The target is ComE operon protein 1 from Vibrio.

Target sequence: MFNMKWILTLCLFVFAPFSMAADSATDKYEGIEITVNINTATAEEIATMLKGIGEKKAQSIVDYREEHGPFKTAADLKSVKGIGEATVKKNEDRILL

Starting antibody Fv, numbered sequentially along each chain: VH: QVQLVQSGAEVKKPGASVKVSCKASGYDLTEYGMNWVRQAPGQGLEWMGWIFAGNGLTDYAQKVQGRVTMTADTSTSTAYMDLRSLRSDDTAVYYCAREDDDTTGNAFDVWGQGTTVTVSS VL: DIVMTQTPLSLSVTPGQPASISCKSSQSLEGEYGTNLLYWYLQKPGQPPQLLIYEASNRFSGVPDRFSGSGSGTDFTLKISRVEAEDVGIYYCMQNLGTPATFGQGTKVEIK

The predicted pose of the binder on its target:
Amino acid sequence: MFNMKWILTLCLFVFAPFSMAADSATDKYEGIEITVNINTATAEEIATMLKGIGEKKAQSIVDYREEHGPFKTAADLKSVKGIGEATVKKNEDRILL
Amino acid sequence: QVQLVQSGAEVKKPGASVKVSCKASGYDLTEYGMNWVRQAPGQGLEWMGWIFAGNGLTDYAQKVQGRVTMTADTSTSTAYMDLRSLRSDDTAVYYCAREDDDTTGNAFDVWGQGTTVTVSS
Amino acid sequence: DIVMTQTPLSLSVTPGQPASISCKSSQSLEGEYGTNLLYWYLQKPGQPPQLLIYEASNRFSGVPDRFSGSGSGTDFTLKISRVEAEDVGIYYCMQNLGTPATFGQGTKVEIK
Repeated sequence: MFNMKWILTLCLFVFAPFSMAADSATDKYEGIEITVNINTATAEEIATMLKGIGEKKAQSIVDYREEHGPFKTAADLKSVKGIGEATVKKNEDRILL
Repeated sequence: QVQLVQSGAEVKKPGASVKVSCKASGYDLTEYGMNWVRQAPGQGLEWMGWIFAGNGLTDYAQKVQGRVTMTADTSTSTAYMDLRSLRSDDTAVYYCAREDDDTTGNAFDVWGQGTTVTVSS
Repeated sequence: DIVMTQTPLSLSVTPGQPASISCKSSQSLEGEYGTNLLYWYLQKPGQPPQLLIYEASNRFSGVPDRFSGSGSGTDFTLKISRVEAEDVGIYYCMQNLGTPATFGQGTKVEIK
């Protein structure tokens, strides 16, 4: 239920406030991909959407991109301390640049 | 003093459900993944799924997809694995295991003591 | 799923002698940064598994230096330089590059 709840909330938010007024939106969002832009998203958004990345690691992602510039690939997340390569792999379909 | 303590042994009939608990202490449950691994008598280890307690996201092994639900209660630092529609081949010891990507590169570095689930008619 | 094949499945060792366990994966376990996501566990009789080696070759904290891991890609080896009585149990390799995580069949090590 968490995944469906977050999917529906994210999709409504991303597609503009006017679209959020649409009736029955919750039942029609199955199959919508969950993605987050790691170069623009807040730490809270990253922590909400990525598998295995909590508040501390999400803040480390934000801190890293502020210090070193935007990420060029999803694999560049491995450069952030505390983020293992398997964790990046779990999220490859969720990450936008 | 990181520790995972699991609930006690269970005996069930086919078609029933079981919910195994895994209480974490000595670390913040919300910052690590929790894997569930089972071992049938005399057999090897089989991964069942994973939950990240920080946001509730899960992945399940295809063999148990549709029958398993993994949850976490962060206020009690406890993860749960609920397996439904039990069959005799679900008889196994069930382990929770912490996934540590900080220092061991996503190893399962701490394991619970195991919970024996016996499914018999 | 990535298939993990261990050899041998059983090993009887005279105390003080070396032991070697092979683990082969059906595809490369090397990630994009060159890290081999291969792990070794020991399950002593009546106990849960415990971590020995992470990322193919790193000993976990508290693991004696008689344990060593090596290999890359699809071929990995665990070596015990001098087997002791406390090393008895079943050794498993595991990969965590793909989902699901998968284990080898296990290698039972006994003292003869």

All structures and effects below are computed predictions, and none has been confirmed by experiment.

## Variant 1

Heavy-chain N55D/D101R/D102I is predicted to impair binding severely. In the starting design, heavy-chain N55 hydrogen-bonds to the backbone of target A47, T48 and L50, while both CDR-H3 aspartates form salt bridges with target K57. The variant cannot be placed reliably, but replacing those acids with a cation and a hydrophobe plausibly disfavors the lysine.

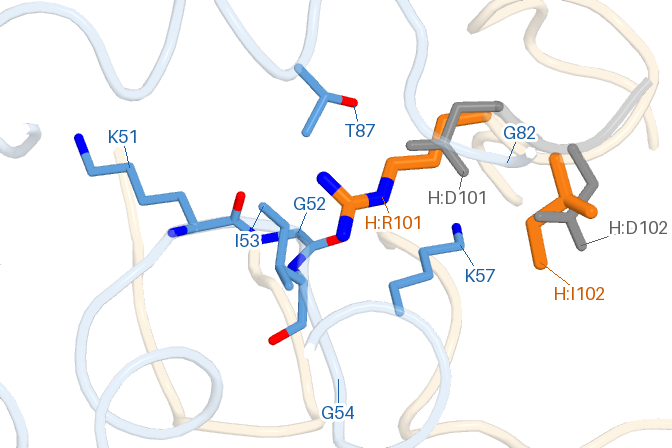
Heavy-chain D101R/D102I overlaid on the earlier pose near target K57 and T87, with old side chains gray, new ones orange and target residues blue. Dashes in these pictures mark polar contacts in a single prediction; the text goes by what most predictions agree on, which may be fewer bonds.

## Variant 2

With heavy-chain L57H and light-chain Y33I/L97K, the modelled interface deteriorates sharply from the start. Heavy-chain L57 originally rests against target K51 and R94. Light-chain Y33 touches target A75 and K78 and hydrogen-bonds to the backbone of A75 and D76. Isoleucine lacks its ring and hydroxyl, a possible cost, although the new binding mode is uncertain.

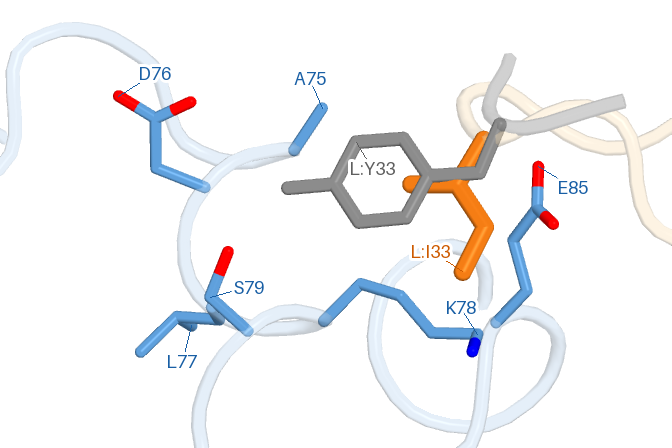
Light-chain Y33I on the earlier pose, near target A75, D76 and K78.

## Variant 3

Heavy-chain L57R with light-chain E32K/Y33F/T35S is predicted to destabilize the starting complex greatly. All three original CDR-L1 residues hydrogen-bond with target E85. No trustworthy pose shows what becomes of those bonds, but an arginine at heavy-chain 57 could also be repelled by target K51 and R94.

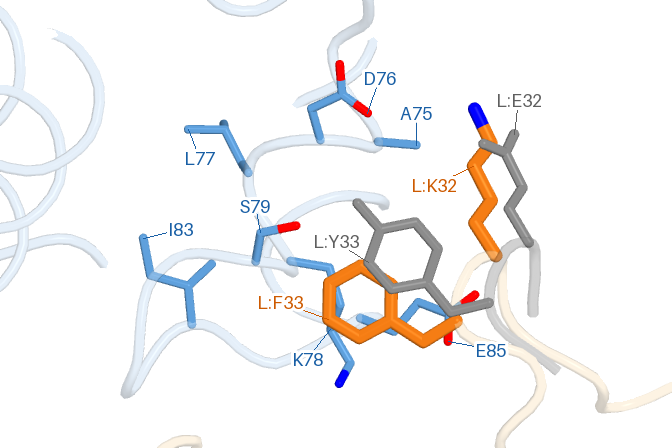
Light-chain E32K/Y33F on the earlier pose, near target A75, K78 and E85.

## Variant 4

Combining heavy-chain E31D/L57D/D102E with light-chain L97F is predicted to impair binding relative to the start. Heavy-chain E31 hydrogen-bonds to the backbone of target E55 and K56, which a shorter aspartate may not reach, and heavy-chain L57D removes a nonpolar surface. Both explanations are tentative because the variant's placement is unresolved.

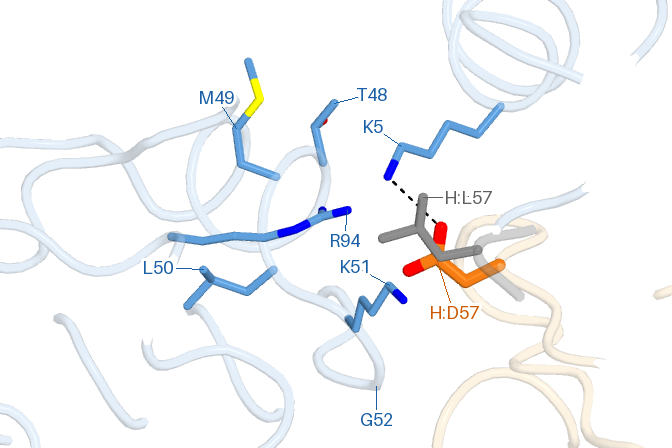
Heavy-chain L57D with target M49, K51 and R94.

## Variant 5

Heavy-chain F52M/N55Y/D102W/N106Q makes the modelled interface deteriorate markedly. In the starting design, heavy-chain F52 lies along target G52, I53 and G54, where the glycines leave backbone accessible to a flat ring. Heavy-chain N55 and N106 make hydrogen bonds, the latter to target T87. Larger replacements may spoil this close fit, though there is no dependable structure to check.

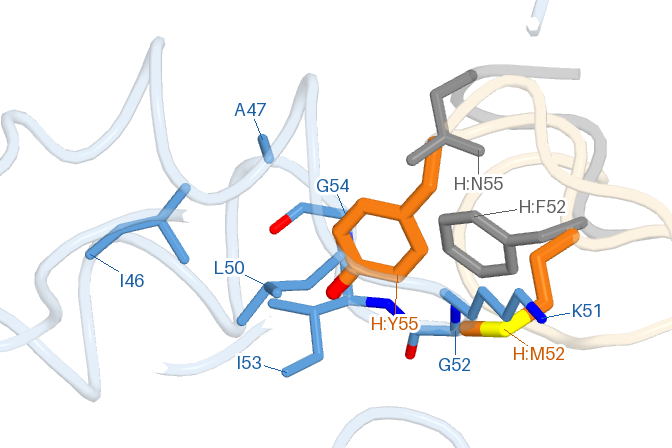
Heavy-chain F52M/N55Y on the earlier pose, near target A47 and G52 to G54.

## Variant 6

Heavy-chain W50Y/F52Y/N55I, all in CDR-H2, is predicted to impair binding heavily, so the start remains the running best. Heavy-chain W50 originally contacts target K51, G52 and K90. Tyrosine offers less surface there, and isoleucine at heavy-chain 55 cannot make side-chain hydrogen bonds. Either could matter, but the new geometry is uncertain.

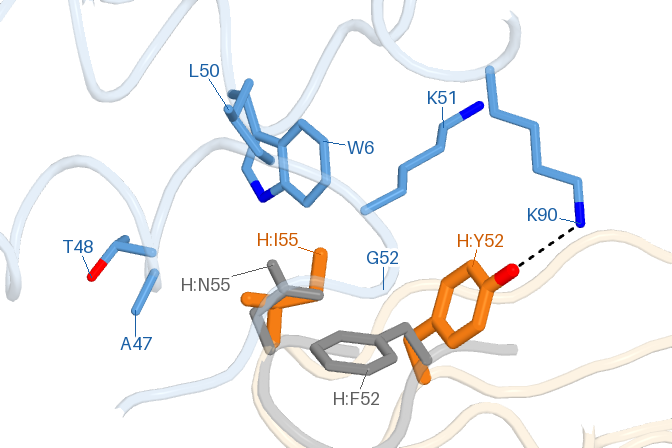
Heavy-chain F52Y/N55I with target A47, T48, L50 and G52.

## Variant 7

With heavy-chain G33A/L57F and light-chain T99L, the modelled interface improves, and this becomes the running best. Heavy-chain F57 keeps leucine's contacts with target K51 and R94 and adds M49 and L50. Light-chain L99 reaches target K90, while heavy-chain A33 makes no consistent contact.

The extra packing probably outweighs two losses: heavy-chain W50 leaves target G52, and heavy-chain N55 drops its bond to target T48. No single mutation can take the credit.

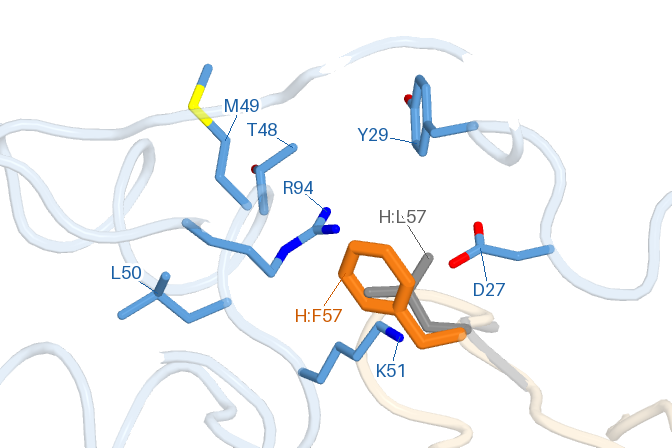
Heavy-chain L57F near target M49, L50, K51 and R94, with the old binder overlaid on the new pose.

## Variant 8

On that new background, heavy-chain D101Y is predicted to destabilize the complex. The aspartate forms a salt bridge with target K57 and a hydrogen bond to T87, whereas tyrosine only leans against target G52 and K57. Added bulk apparently does not compensate for those polar interactions.

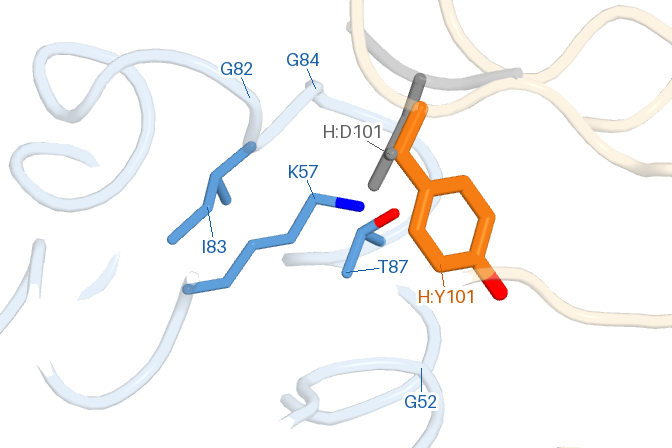
Heavy-chain D101Y with target G52, K57 and T87.

## Variant 9

Heavy-chain A33I is predicted to improve binding substantially and is carried forward. Alanine at this CDR-H1 position has no stable partner, but isoleucine reaches target G52 and K90, suggesting that its branched side chain fills an empty space.

The neighbors adjust too. Heavy-chain F52 gains target K51, heavy-chain N55 recovers its bond to target T48, and heavy-chain F57 trades target L50 for I34. The gain comes despite losing the salt bridge from heavy-chain D59 to target K51 and the contact between light-chain L99 and target K90.

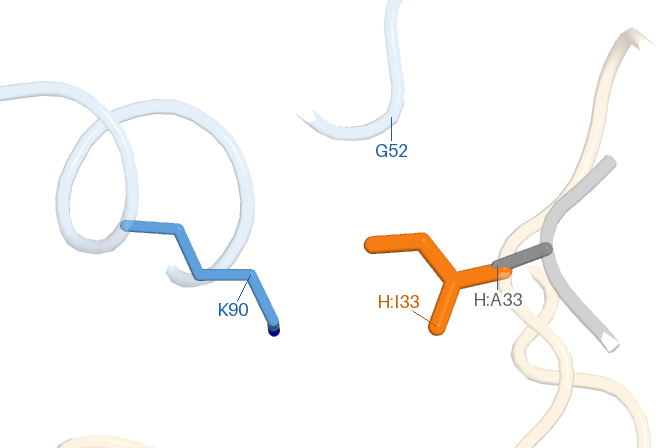
Heavy-chain A33I with target G52 and K90.

## Variant 10

Heavy-chain F57R/D101I/N106D with light-chain G31K is predicted to destabilize the complex severely. In the running best, heavy-chain F57 sits among target Y29, I34, M49, K51 and R94, a hydrophobic and cationic patch that probably suits arginine poorly. Heavy-chain D101I also removes an acid paired with target K57. The variant has no reliable pose to test either idea.

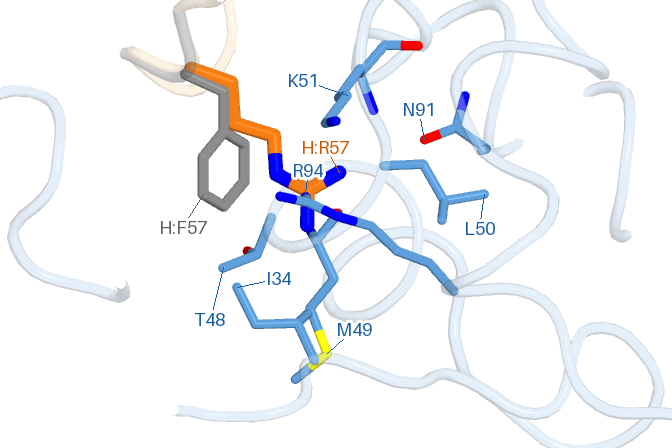
Heavy-chain F57R on the earlier pose, near target I34, M49, K51 and R94.

## Variant 11

Heavy-chain D100N/D102E with light-chain E30L/T35S is predicted to stabilize the complex, and all four mutations join the running best. Heavy-chain 102 exchanges its salt bridge with target K57 for packing against K57 and G82, while heavy-chain D101 gains contacts with target I83 and G84. Light-chain S35 keeps the hydrogen bond to target E85 and adds one to K78, although light-chain Y33 loses its bond to target D76.

Heavy-chain 100 and light-chain 30 have no persistent target contact before or after. The loops may simply seat better, but individual contributions cannot be separated.

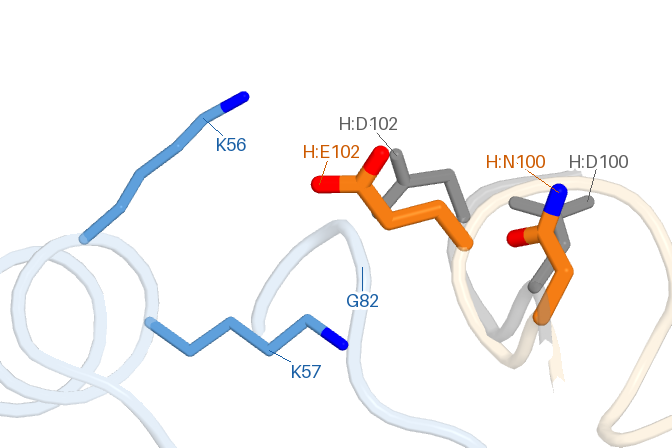
Heavy-chain D100N/D102E with target K56, K57 and G82.

## Variant 12

After heavy-chain I33M/F57D and light-chain N96T/L97F, the modelled interface deteriorates greatly. Heavy-chain D57 gains a salt bridge with target R94 but gives up the ring's broad packing, which by now includes target A25. Heavy-chain M33 still touches target G52 and K90, and the mutated light-chain positions change their contacts little. Losing the ring is the likeliest cause, though heavy-chain D101 also loses its packing against target I83 and G84.

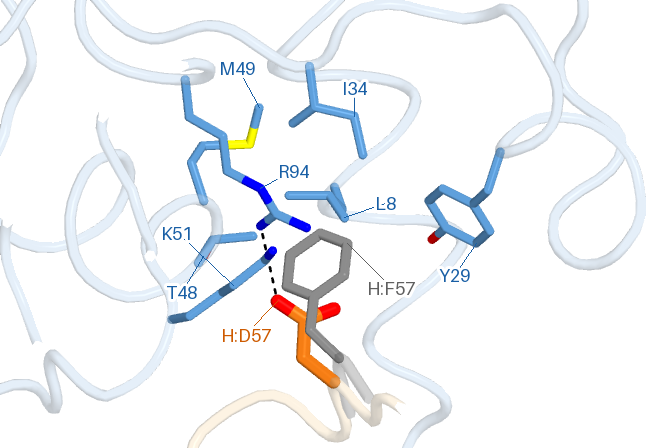
Heavy-chain F57D with target Y29, I34, M49 and R94.

## Variant 13

Heavy-chain W50E alone is predicted to impair binding. Tryptophan lies against target K51 and K90, and glutamate forms salt bridges with both while keeping packing only against K90. Nearby, heavy-chain I33 shifts from target K90 to K51, and heavy-chain F57 loses target Y29. Lysines have long hydrocarbon stems, and covering these with a large ring seems worth more here than pairing their charges.

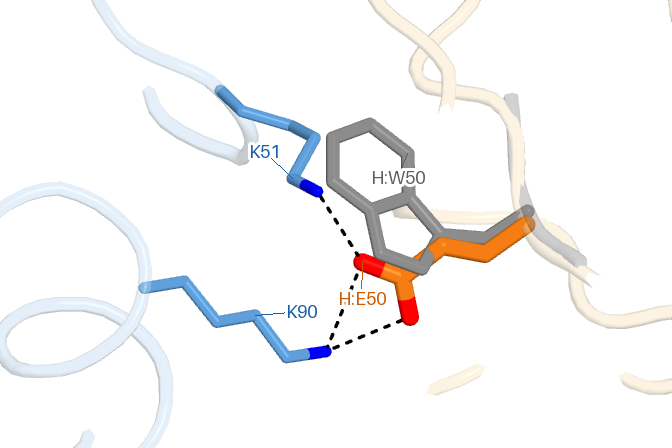
Heavy-chain W50E with target K51 and K90.

## Variant 14

Heavy-chain F57L/E102D with light-chain S35T/L99T restores four starting residues and is predicted to destabilize the complex. Heavy-chain L57 touches only target K51. Heavy-chain D102 regains its salt bridge with target K57, but heavy-chain D101 stops packing against target I83 and G84. Light-chain T35 holds target E85 and loses K78, while light-chain 99 has no steady partner either way. Reduced packing is a plausible explanation.

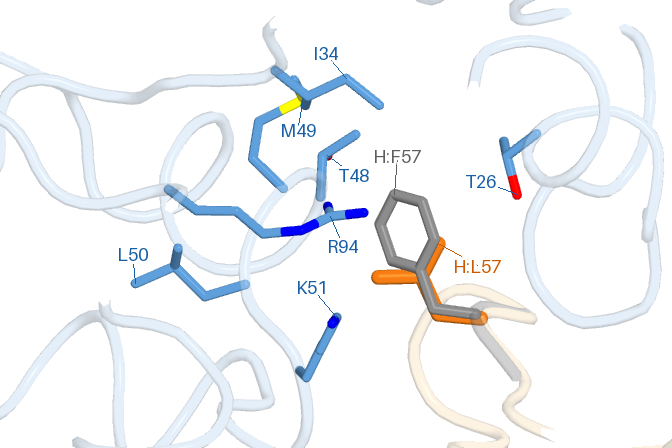
Heavy-chain F57L with target I34, M49, K51 and R94.

## Variant 15

With heavy-chain F52I/E99L/D101G/E102A, the modelled interface deteriorates steeply. The mutations remove the ring lying along target G52 to G54 and three CDR-H3 acids, including the salt bridges from heavy-chain E99 to target K90 and heavy-chain D101 to target K57. No convincing pose emerges, so a loss of both shape and charge complementarity remains an inference.

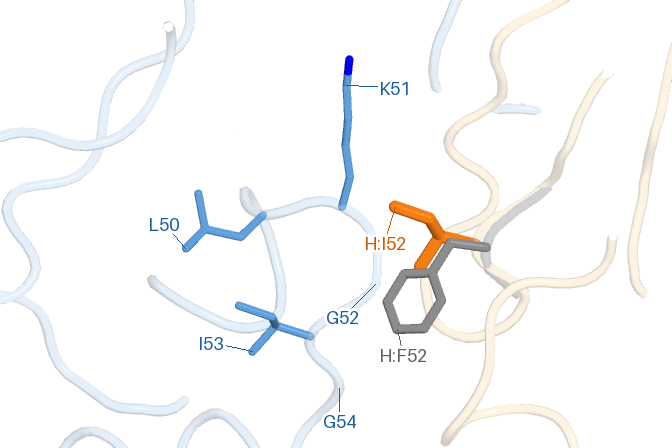
Heavy-chain F52I on the earlier pose, near target G52, I53 and G54.

## What the predictions favor

The overall best is variant 11, predicted to bind far better than the start. It carries heavy-chain G33I/L57F/D100N/D102E and light-chain E30L/T35S/T99L.

Its sequence: VH: QVQLVQSGAEVKKPGASVKVSCKASGYDLTEYIMNWVRQAPGQGLEWMGWIFAGNGFTDYAQKVQGRVTMTADTSTSTAYMDLRSLRSDDTAVYYCARENDETTGNAFDVWGQGTTVTVSS VL: DIVMTQTPLSLSVTPGQPASISCKSSQSLLGEYGSNLLYWYLQKPGQPPQLLIYEASNRFSGVPDRFSGSGSGTDFTLKISRVEAEDVGIYYCMQNLGLPATFGQGTKVEIK

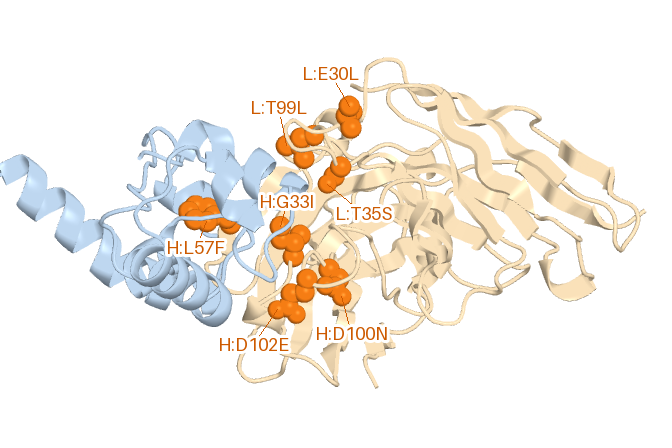
The whole final complex, with the target pale blue, the binder pale orange and side chains that differ from the start as orange spheres.

The predictions favor nonpolar packing around target K51, G52 and K90, using isoleucine at heavy-chain 33 and tryptophan at heavy-chain 50. Near target K57 and T87, they favor aspartate at heavy-chain 101. Single mutations support these three choices.

The other preferences rest on contacts and combined mutations. On the heavy chain, they are aromatic rings at 52 and 57, hydrogen-bonding asparagines at 55 and 106, and acids at 31, 99 and 102. On the light chain, they are tyrosine at 33 and a small hydroxyl side chain at 35, facing target K78 and E85.

The modelled outcomes argue against stripping the target-facing acids from CDR-H3, putting a charge at heavy-chain 57, or trading a well-packed aromatic ring for a salt bridge just because a lysine or arginine is nearby.